# Fitting a small helical protein to a greasy, charge-edged patch on NHP2-like protein 1

Some protein surfaces ask a binder for two things at once. This patch on NHP2-like protein 1, an RNA-binding protein of the splicing machinery, is one of them. Its middle is oily, which favors water-avoiding side chains. Its edges carry charge, which favors partners of the opposite sign. A binder has to serve both without putting a charge where oil belongs, or the reverse.

The target chain, which may be one domain of the full protein, reads: MTEADVNLKAYPLADAHLTKKLLDLVQQSCNYKQLRKGANEATKTLNRGISEFIVMAADAEPLEIILHLPLLCEDKNVPYVFVRSKQALGRACGVSRPVIACSVTIKEGSQLKQQIQSIQQSIERLLV

The binder is a 63-residue helical miniprotein, and it starts as: QPLDPVDQHLYDFFGEAGRSDPEAREAYERMSAKVENGEPATAADMRDIMLAYRRIKRRRAAQ

Co-folded model of the target and the binder:
């Protein structure tokens, strides 16, 4: 899937380099039990104030079912980003189905703190 | 055509904020023109709208 084929409502879109870092961190977050999978679960973490950042899939069909998440993230001051593939996101989440959104959650004393902060900074550079 | 809930939220937000914020007023007027003409929002519209939403929210949080 090229950038020309991506729904441009999926703003901001991670490039290939950032996507690799995101999916690696999502997988680690799952292993450390700091990951909630699915659009409804992501919404709950945002409303509860326990989300570090949100990852969504640009090939969700229809994309409109997750477009409330960018708005909610802006309201809660939580970084958010799209990757191209719901299949790749599903694999990073450790499931055999597509995942169209997930939330990396706050955990006190997390071993992932520095990696999460680095990703948040990278996402913020996309949201200029 | 009826607006979807996300577009309606943005429309309402920019309409309210546009009373005191020129960027919000411009965003409101652009959205209103597309609604009146029956034109769907484009991908470029979404990027511009979300960046405006972010800037306005951050300005208001700094007050």
């Amino acid at each position: 899937m090229t950038e020309a084929d991506v729904n441009l409502k999926a703003y901001p879109l991670a490039d290939a380099h950032l996507t690799k870092k995101l999916l690696d961190l999502v997988q680690q977050s799952c292993n450390y039990k700091q990951l909630r999978k699915g659009a409804n679960e992501a919404t709950k973490t945002l409303n509860r104030g326990i989300s570090e950042f949100i990852v969504m899939a640009a090939d969700a069909e229809p994309l409109e079912i997750i477009l409330h998440l960018p708005l909610l993230c802006e309201d809660k001051n939580v970084p958010y980003v799209f990757v191209r593939s719901k299949q790749a996101l599903g694999r990073a989440c450790g499931v055999s189905r597509p995942v169209i959104a997930c939330s990396v959650t706050i955990k006190e004393g997390s071993q992932l703190k520095q990696q999460i902060q680095s990703i948040q900074q990278s996402i913020e550079r996309l949201l200029v | 055509q009826p607006l979807d809930p996300v577009d309606q939220h943005l429309y309402d937000f920019f309409g309210e904020a546009g009373r005191s914020d020129p960027e919000a007023r411009e965003a409101y007027e652009r959205m209103s023109a597309k609604v009146e003409n029956g034109e769907p929002a484009t991908a470029a519209d979404m990027r511009d709208i979300m960046l405006a939403y972010r800037r306005i929210k951050r300005r208001r949080a700094a007050q």

On the target, helices supply Glu64, Leu67, His68, Pro70, Leu71, Glu74 and Asp75. Tyr80 sits on a strand. Loops add Leu8, Lys9, Tyr11, Asn77, Leu127 and Val128. The binder meets this surface with its first and third helices. In the first, Val6, His9 and Leu10 lie against the target's leucines. In the third, Met46, Arg47, Met50, Leu51, Tyr53 and Arg54 run from the target's loops to its acidic edge, where Arg54 pairs with Glu74 and Glu124.

Everything below, structures and outcomes alike, was computed; nothing was measured at the bench. Each step tests substitutions on the best design so far, called the reference. When several substitutions arrive together, the outcome belongs to the set.

1. The first step changes Tyr53 to Gln and Arg58 to Val, both in the binder's third helix. Tyr53 rests on the target's Leu71 and Glu74 and hydrogen-bonds to Asp75. Arg58 hydrogen-bonds to Asn77 and forms a salt bridge with Glu124. According to the structural model, the pair greatly decreases binding to the target. The variant has no reliable predicted placement, so there are no new contacts to read. A likely factor is the loss of both an aromatic ring and a positive charge near an acidic edge. The starting design remains the reference.

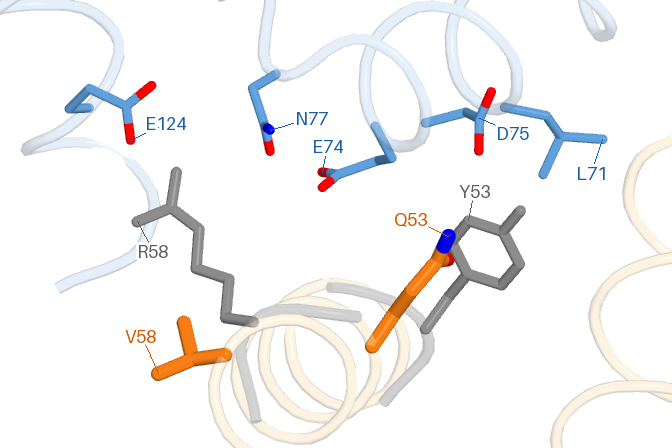
Tyr53 to Gln and Arg58 to Val near the target's Leu71, Glu74, Asp75, Asn77 and Glu124, with the old side chains in gray, the new ones in orange and the target's residues in blue. These views use one predicted model apiece and draw its polar contacts as dashes; some don't hold up in repeat predictions, and the text doesn't count them.

2. Next come Val6 to Tyr, His9 to Met and Tyr53 to Arg. Val6, in the first helix, lies on the target's Leu67, His68 and Leu71; His9 touches Leu71 as well. Tyr53 has the contacts described in step 1. Val6 to Tyr, His9 to Met and Tyr53 to Arg: a worse binder, by prediction. The model again cannot settle on a pose. Tyrosine is much bulkier than valine and may crowd the space at position 6, though the set doesn't isolate that effect. The reference is unchanged.

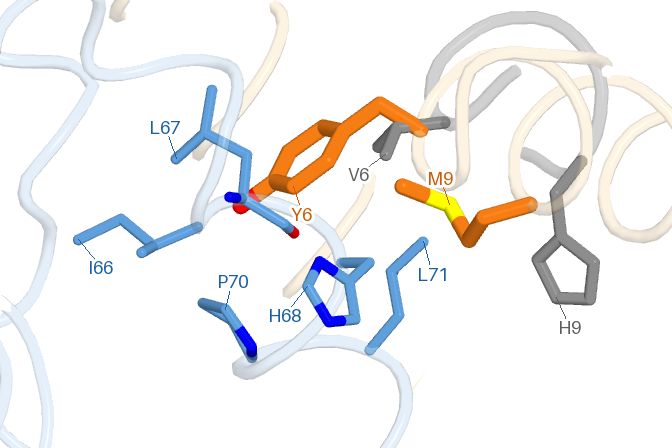
Val6 to Tyr and His9 to Met, laid onto the earlier design's pose, beside the target's Ile66, Leu67, His68, Pro70 and Leu71.

3. This step combines Val6 to Leu, Gln8 to Arg and Ala43 to Ser. Val6 covers the target's Leu67, His68 and Leu71, Gln8 has no lasting contact with the target, and Ala43 sits against Leu8. In the triple variant, the bond with the target is predicted to be stronger than in the reference. Leu6 keeps Leu67 and Leu71 but drops His68, while Ser43 only grazes Leu8. Nearby, the binder's Asp4 now reaches Leu67, Pro5 reaches Glu64 and Met46 reaches Tyr11. In exchange, Leu10 and Met50 let go of Leu71, and Arg58 loses its salt bridge with Glu124. Leucine is somewhat larger than valine and just as oily, which may suit the target's leucines. All three substitutions carry forward into a new reference.

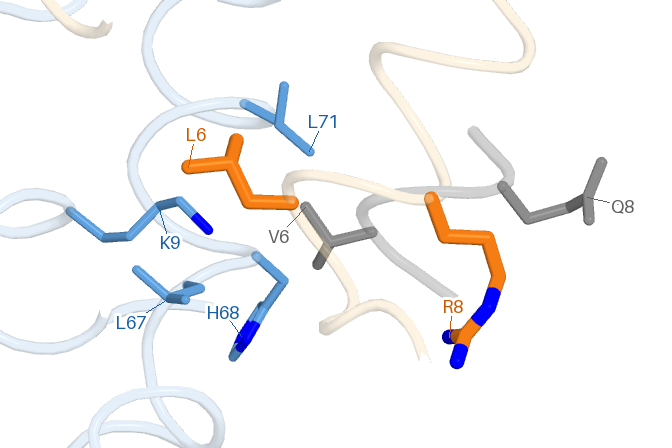
Val6 to Leu and Gln8 to Arg near the target's Lys9, Leu67, His68 and Leu71.

4. Three positions in the third helix change: Ser43 to Phe, Arg54 to Glu and Arg58 to Ser. Ser43 grazes the target's Leu8, and Arg58 now has only a faint contact with Asn77. Arg54 does more, lying along Glu74 and Leu127 and pairing its charge with Glu74. According to the structural model, this set greatly decreases binding to the target. No dependable pose emerges. One plausible reason is that position 54 now sets a negative charge near the target's own Glu74. None of the three is kept.

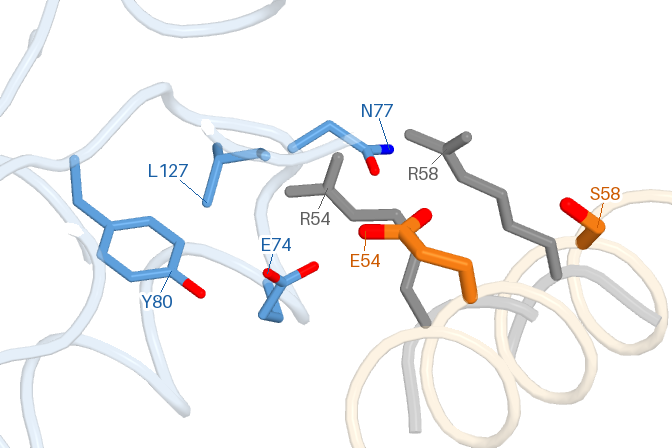
Arg54 to Glu and Arg58 to Ser, laid onto the earlier design's pose, beside the target's Glu74, Asn77, Tyr80 and Leu127.

5. The substitutions here are Ser20 to Asp, Glu36 to Arg and Ser43 to Ala. Ser20 and Glu36 make no steady contact with the target, and Ser43 only skims Leu8. Ser20 to Asp, Glu36 to Arg and Ser43 to Ala: essentially no change in predicted binding. Ala43 skims Leu8 just as serine did, and the other two positions still stand clear of the target. That fits the result, since none of these side chains has much to gain or lose at the interface. The reference stays as it was, with Ser43.

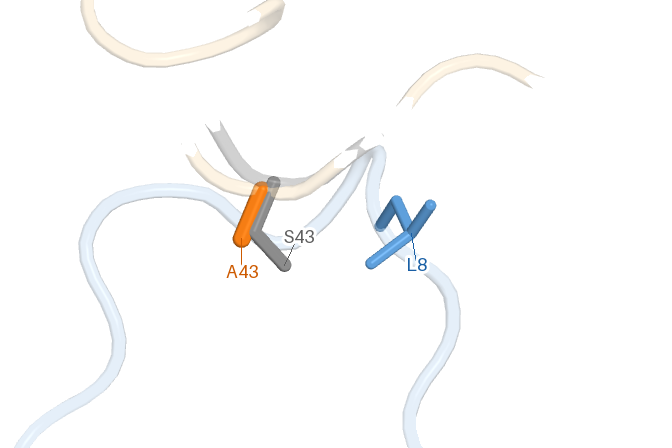
Ser43 to Ala beside the target's Leu8.

6. Now Arg47 becomes Lys, Leu51 becomes Asp and Arg54 becomes Phe. Arg47 lies on the target's Tyr11 and its side chain hydrogen-bonds to the backbone of Val128. Leu51 nestles against Leu127 and Val128, and Arg54 holds Glu74 and Leu127. In the triple variant, the bond with the target is predicted to be far weaker than in the reference. The new side chains have no trustworthy positions. Aspartate brings a charge to an oily contact at position 51, a likely contributor. The set is dropped.

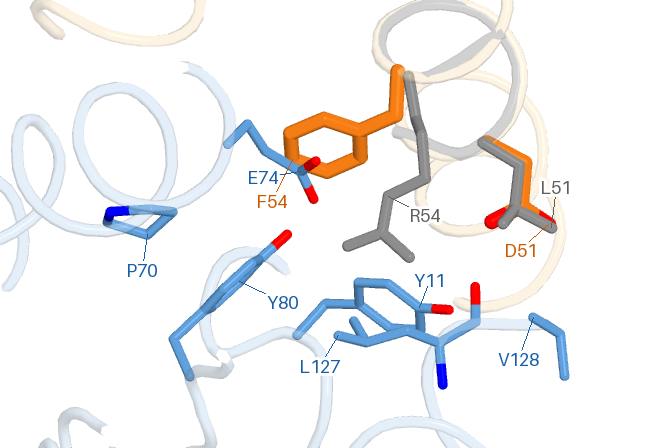
Arg54 to Phe and Leu51 to Asp, laid onto the earlier design's pose, beside the target's Tyr11, Pro70, Glu74, Tyr80, Leu127 and Val128.

7. Two charged binder residues become tryptophan: Asp7 and Arg54. Asp7, in the first helix, forms a salt bridge with the target's Lys9. Arg54 forms one with Glu74 and also rests on Leu127. According to the structural model, the double substitution greatly decreases binding to the target. The predicted pose is too uncertain to show what either tryptophan touches. Tryptophan is large and uncharged, so it cannot replace either salt bridge, which probably matters here. The reference holds.

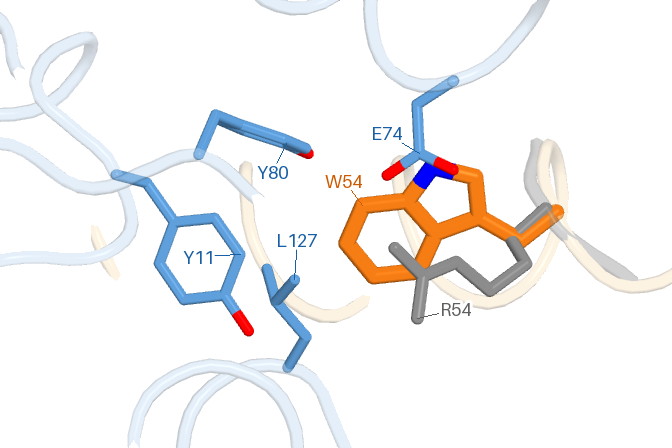
Arg54 to Trp, laid onto the earlier design's pose, beside the target's Tyr11, Glu74, Tyr80 and Leu127.

8. This set is gentler on paper: Asp7 to Glu, Pro40 to Arg and Leu51 to Ile. Asp7 pairs with the target's Lys9, Pro40 sits in a loop without lasting target contact, and Leu51 lies on Leu127 and Val128. Asp7 to Glu, Pro40 to Arg and Leu51 to Ile: a worse binder, by prediction. Glutamate keeps the negative charge and isoleucine keeps the oiliness, so broad chemistry doesn't explain the drop. With no settled pose, the contacts don't either. The reference goes on unaltered.

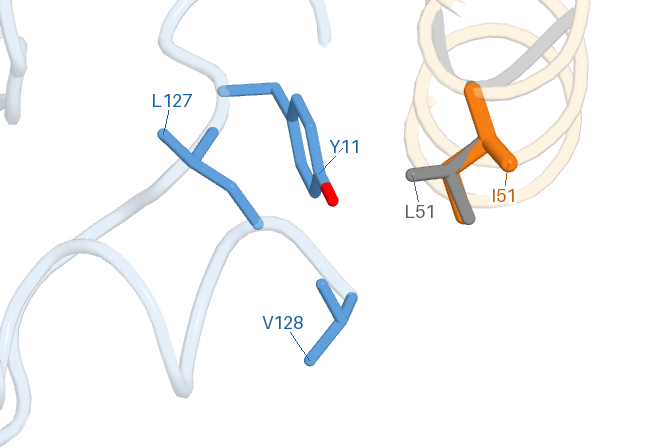
Leu51 to Ile, laid onto the earlier design's pose, beside the target's Tyr11, Leu127 and Val128.

9. Here Leu6 becomes Lys and Arg54 becomes Phe. Leu6 covers the target's Leu67 and Leu71, while Arg54 spans Glu74 and Leu127 and pairs with the former. In the double variant, the bond with the target is predicted to be far weaker than in the reference. No firm placement is available for either new residue. The swap puts a charge among leucines and removes one beside an acid, a mismatch at both ends that may account for the result. Leu6 and Arg54 stay.

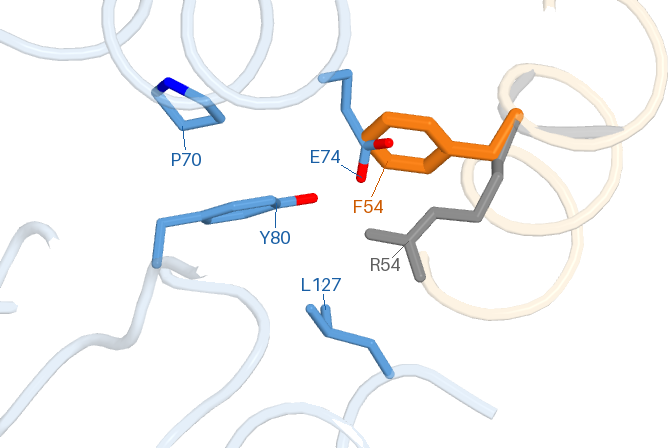
Arg54 to Phe, laid onto the earlier design's pose, beside the target's Pro70, Glu74, Tyr80 and Leu127.

10. The next pair is His9 to Gln and Pro40 to Glu. His9 rests on the target's Leu71; Pro40 has no steady contact with the target. According to the structural model, the pair greatly increases binding to the target. Gln9 still rests on Leu71, and Glu40 remains clear of the target. The visible gains are in neighboring binder residues: Pro5 now reaches Leu67 and His68, and Leu10 regains Leu71. Closer packing by the first helix may be the cause, but the contacts don't show which substitution brings it about. Both carry forward into a new reference.

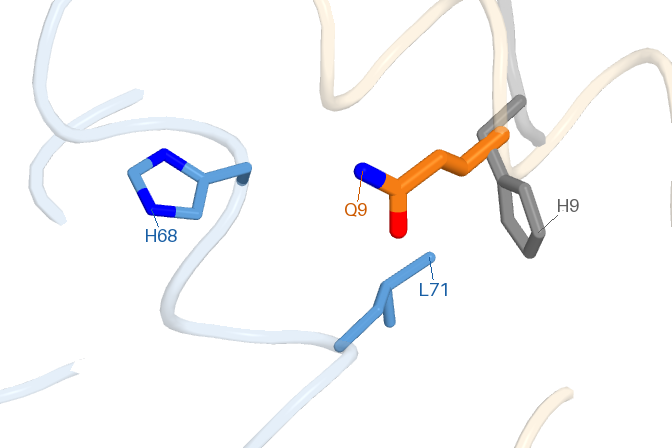
His9 to Gln beside the target's His68 and Leu71.

11. Pro5 changes to Val and Ser20 to Asp. Pro5, at the start of the first helix, now lies on the target's Glu64, Leu67 and His68. Ser20 touches nothing on the target. Pro5 to Val with Ser20 to Asp: a much worse binder, by prediction. Val5 has no lasting contact, and the binder's Asp4 loses Leu67, although Arg58 regains its salt bridge with Glu124. The lost packing at the start of the helix is the likeliest explanation. Neither change is kept.

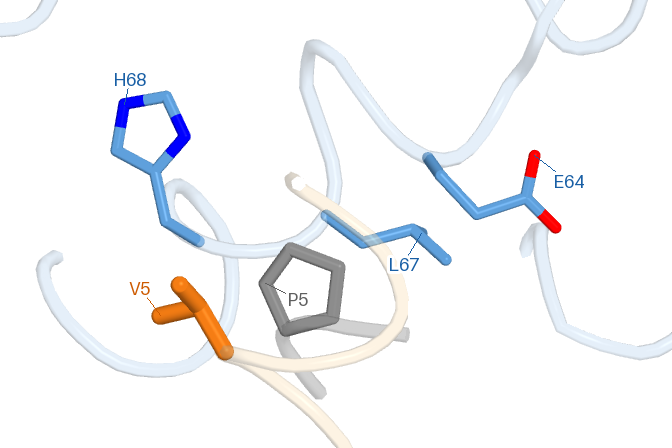
Pro5 to Val beside the target's Glu64, Leu67 and His68.

12. Pro5 to Val returns, now with Phe14 to Gln and Ala41 to Ser. Pro5 has the same contacts as in step 11. Phe14, in the first helix, has no steady target contact, and Ala41, in a loop, only brushes Leu8. In the triple variant, the bond with the target is predicted to be far weaker than in the reference. The model offers no firm pose. Replacing a large oily residue with a polar one at position 14 might disturb the binder itself, but this remains a guess. The reference is retained.

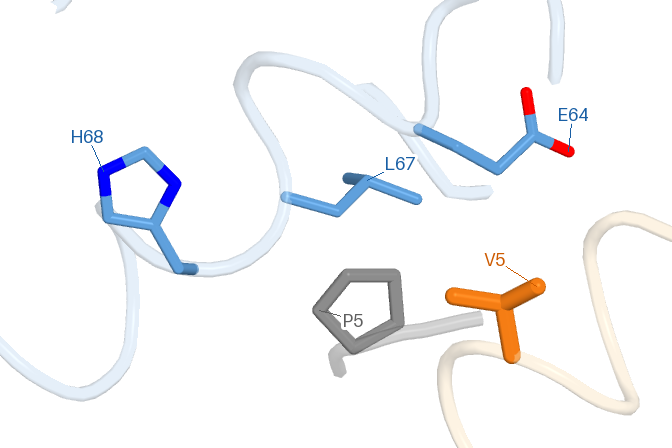
Pro5 to Val, laid onto the earlier design's pose, beside the target's Glu64, Leu67 and His68.

13. Leu10 becomes Glu, Leu51 becomes Ala and Arg54 becomes Tyr. Leu10 sits on the target's Leu71, and Leu51 on Leu127 and Val128. Arg54 pairs with both Glu74 and Glu124, and its side chain hydrogen-bonds to the backbone of Leu127. According to the structural model, these substitutions greatly decrease binding to the target. The replacements cannot be placed with confidence. Together they cut oily surface and remove a positive charge from an acidic edge, which plausibly explains the fall. Nothing is carried forward.

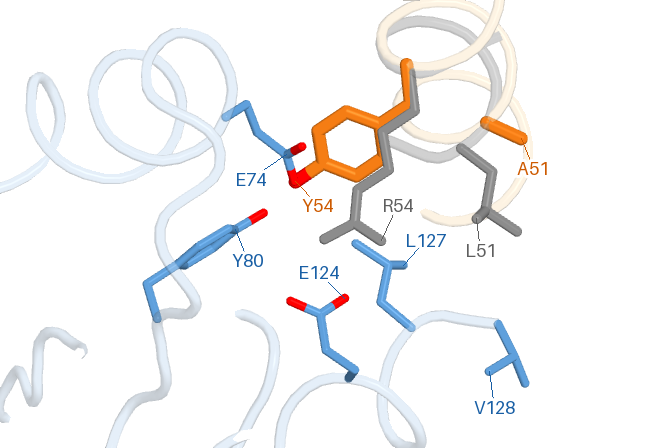
Arg54 to Tyr and Leu51 to Ala, laid onto the earlier design's pose, beside the target's Glu74, Tyr80, Glu124, Leu127 and Val128.

14. This step swaps Leu6 to Phe, Met46 to Ile and Leu51 to Ala. Leu6 covers the target's Leu67 and Leu71, Met46 meets Tyr11, and Leu51 meets Leu127 and Val128. Leu6 to Phe, Met46 to Ile and Leu51 to Ala: a much worse binder, by prediction. Phe6 keeps Leu67 but trades Leu71 for Lys9. Ile46 touches Leu8 and Tyr11, while Ala51 reaches nothing. Elsewhere in the binder, Met50 swaps Leu127 for Tyr11, Lys57 gains Asp75, and Arg54 loses its bridge to Glu124. Alanine is probably too small to fill leucine's place at position 51. The reference remains in force.

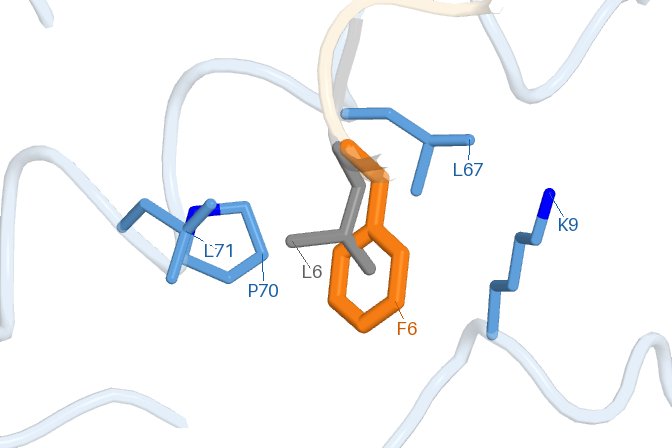
Leu6 to Phe beside the target's Lys9, Leu67, Pro70 and Leu71.

15. Pro5 to Val appears once more, joined by Tyr28 to His and Ala41 to Ser. Pro5 lies on the target's Glu64, Leu67 and His68, Tyr28 in the second helix has no lasting target contact, and Ala41 grazes Leu8. In the triple variant, the bond with the target is predicted to be stronger than in the reference. Val5 keeps Glu64 and Leu67, gives up His68, and gains a hydrogen bond from its own backbone to Glu64. Ser41 still grazes Leu8, His28 stays clear, and Arg54 loses its bridge to Glu124. The new hydrogen bond may help, since proline's ring limits what its backbone can bond to. Yet the same Pro5 to Val sits in the weaker variants of steps 11 and 12, so its effect seems to depend on its companions. All three changes join the reference.

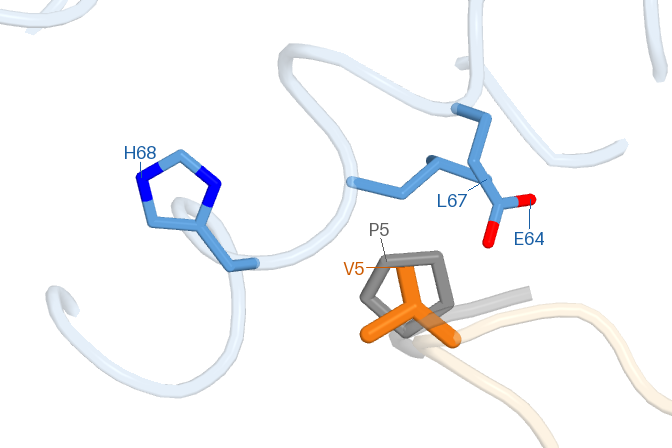
Pro5 to Val beside the target's Glu64, Leu67 and His68.

16. Larger side chains come in at three places: Leu6 to Trp, Ser41 to Leu and Met46 to Phe. Leu6 covers the target's Leu67 and Leu71, Ser41 grazes Leu8, and Met46 lies on Lys9 and Tyr11. According to the structural model, the trio greatly decreases binding to the target. Trp6 keeps only Leu67, Leu41 still just grazes Leu8, and Phe46 trades Tyr11 for Leu8. The binder's Ser43 gains Leu8, Arg54 regains Glu124 and Arg58 regains Asn77. But Asp4 loses Leu67, and Val5 loses both its hydrogen bond to Glu64 and its packing there. Tryptophan's bulk may push the start of the helix out of place. The set is rejected.

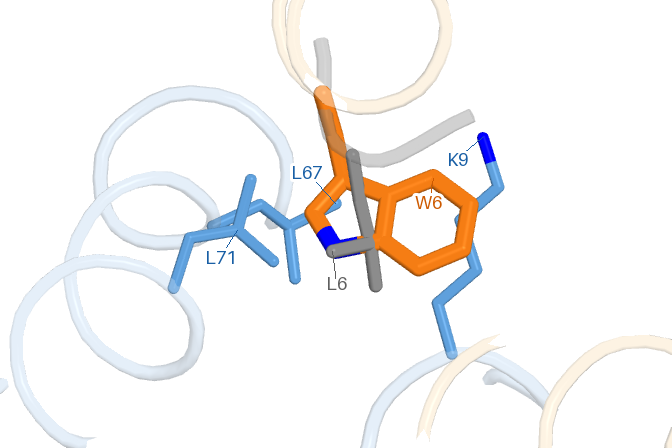
Leu6 to Trp beside the target's Lys9, Leu67 and Leu71.

17. Two neighbors change: Val5 to Leu and Leu6 to Asp. Val5 packs against the target's Glu64 and Leu67 and hydrogen-bonds to Glu64 through its backbone. Leu6 covers Leu67 and Leu71. Val5 to Leu with Leu6 to Asp: a much worse binder, by prediction. The pose is unresolved. A charged aspartate facing leucines is a likely source of trouble, while the effect of Leu5 can't be separated from it. The reference keeps Val5 and Leu6.

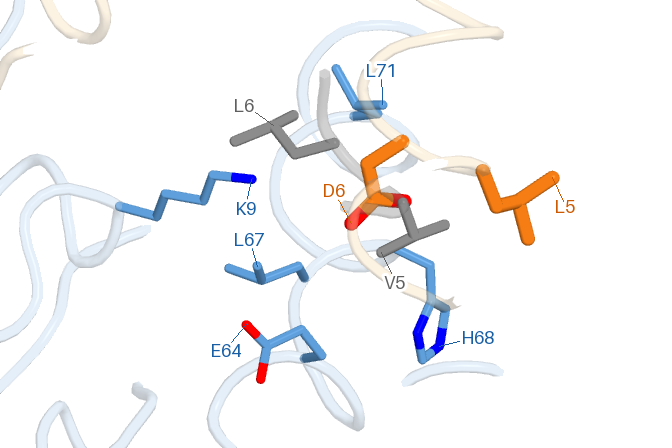
Leu6 to Asp and Val5 to Leu beside the target's Lys9, Glu64, Leu67, His68 and Leu71.

18. Asp7 to Trp, Leu10 to Met and Tyr53 to Ser are tried together. Asp7 pairs with the target's Lys9, and Leu10 rests on Leu71. Tyr53 leans on Leu71 and Glu74 and hydrogen-bonds to Asp75. In the triple variant, the bond with the target is predicted to be far weaker than in the reference. The model gives no clear view of the new contacts. Serine lacks tyrosine's ring and tryptophan lacks aspartate's charge, so both losses may contribute. The reference is untouched.

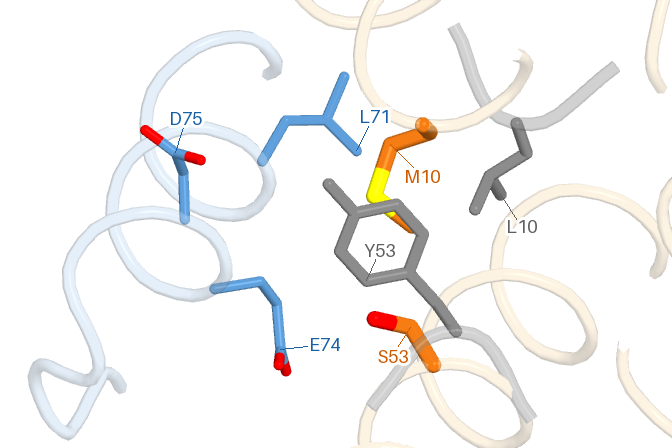
Tyr53 to Ser and Leu10 to Met beside the target's Leu71, Glu74 and Asp75.

19. The changes are Asp4 to Ser, Val5 to Pro and Asp7 to Glu. Asp4, in the loop before the first helix, pairs with the target's Lys9 and touches Leu67. Val5 packs on Glu64 and Leu67 and has its backbone hydrogen bond to Glu64. Asp7 also pairs with Lys9. According to the structural model, the set greatly decreases binding to the target. Ser4 barely meets Lys9, and Pro5 keeps only its packing on Glu64. Glu7 holds the salt bridge and also lies along Lys9. Serine has no charge to offer Lys9, which may be part of the reason. The reference stands.

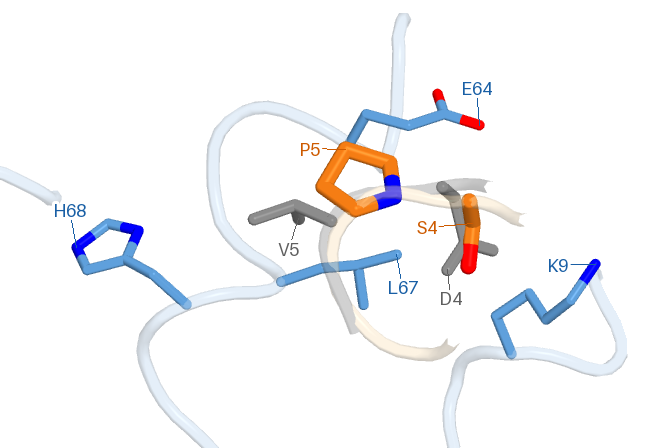
Val5 to Pro and Asp4 to Ser beside the target's Lys9, Glu64, Leu67 and His68.

The best design overall is therefore the reference set in step 15, predicted to bind far better than the starting protein. It carries Pro5 to Val, Val6 to Leu, Gln8 to Arg, His9 to Gln, Tyr28 to His, Pro40 to Glu, Ala41 to Ser and Ala43 to Ser: QPLDVLDRQLYDFFGEAGRSDPEAREAHERMSAKVENGEESTSADMRDIMLAYRRIKRRRAAQ

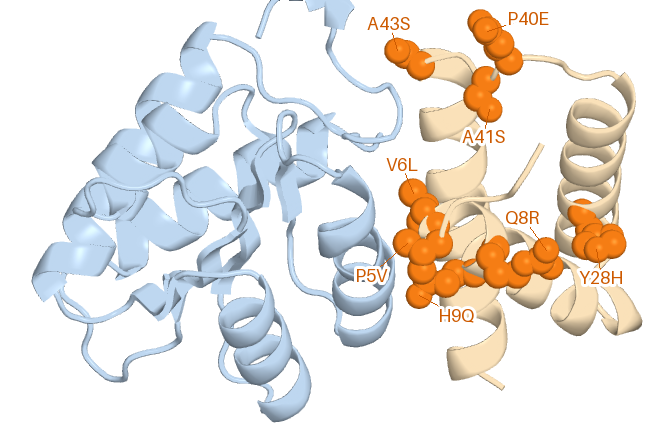
The whole final complex, with the target in pale blue, the binder in pale orange and the side chains that differ from the start as orange spheres.

What does this target want from a binder? The predictions favor a first helix with an oily face against Leu67 and Leu71. Position 6 does best with leucine; the variants with aromatic or charged residues there all fare worse, though always alongside other changes. Leucine also looks right at position 10, where Glu and Met appear only in weaker sets. Glutamine is compatible with position 9. Valine at position 5 belongs to the best design, but its mixed record means it should be tested in context.

Next to that oily face, Lys9 calls for acid. Asp4 and Asp7 both pair with it in the final model. Tryptophan at position 7 appears only in much weaker variants, and even glutamate, which can keep the salt bridge, has not appeared in a better one.

On the third helix, the predictions favor arginine at position 54, beside Glu74 and Leu127. Glu, Phe, Trp and Tyr there all come with large predicted losses, never tested alone. Tyr53 suits the spot between Leu71 and Asp75, and Gln, Arg and Ser have not matched it. Leu51 fits Leu127, with Asp, Ala and Ile all found in weaker sets. Met46 and Arg47 serve the Lys9 and Tyr11 side, on thinner evidence. Met50 rests on Leu71 and was never varied.

The things to avoid are charges facing the leucines, oversized rings at position 6, and the loss of positive charge beside Glu74. Positions that hardly touch the target, such as 43, tolerate small swaps, but they are no guarantee of neutrality when changed in company.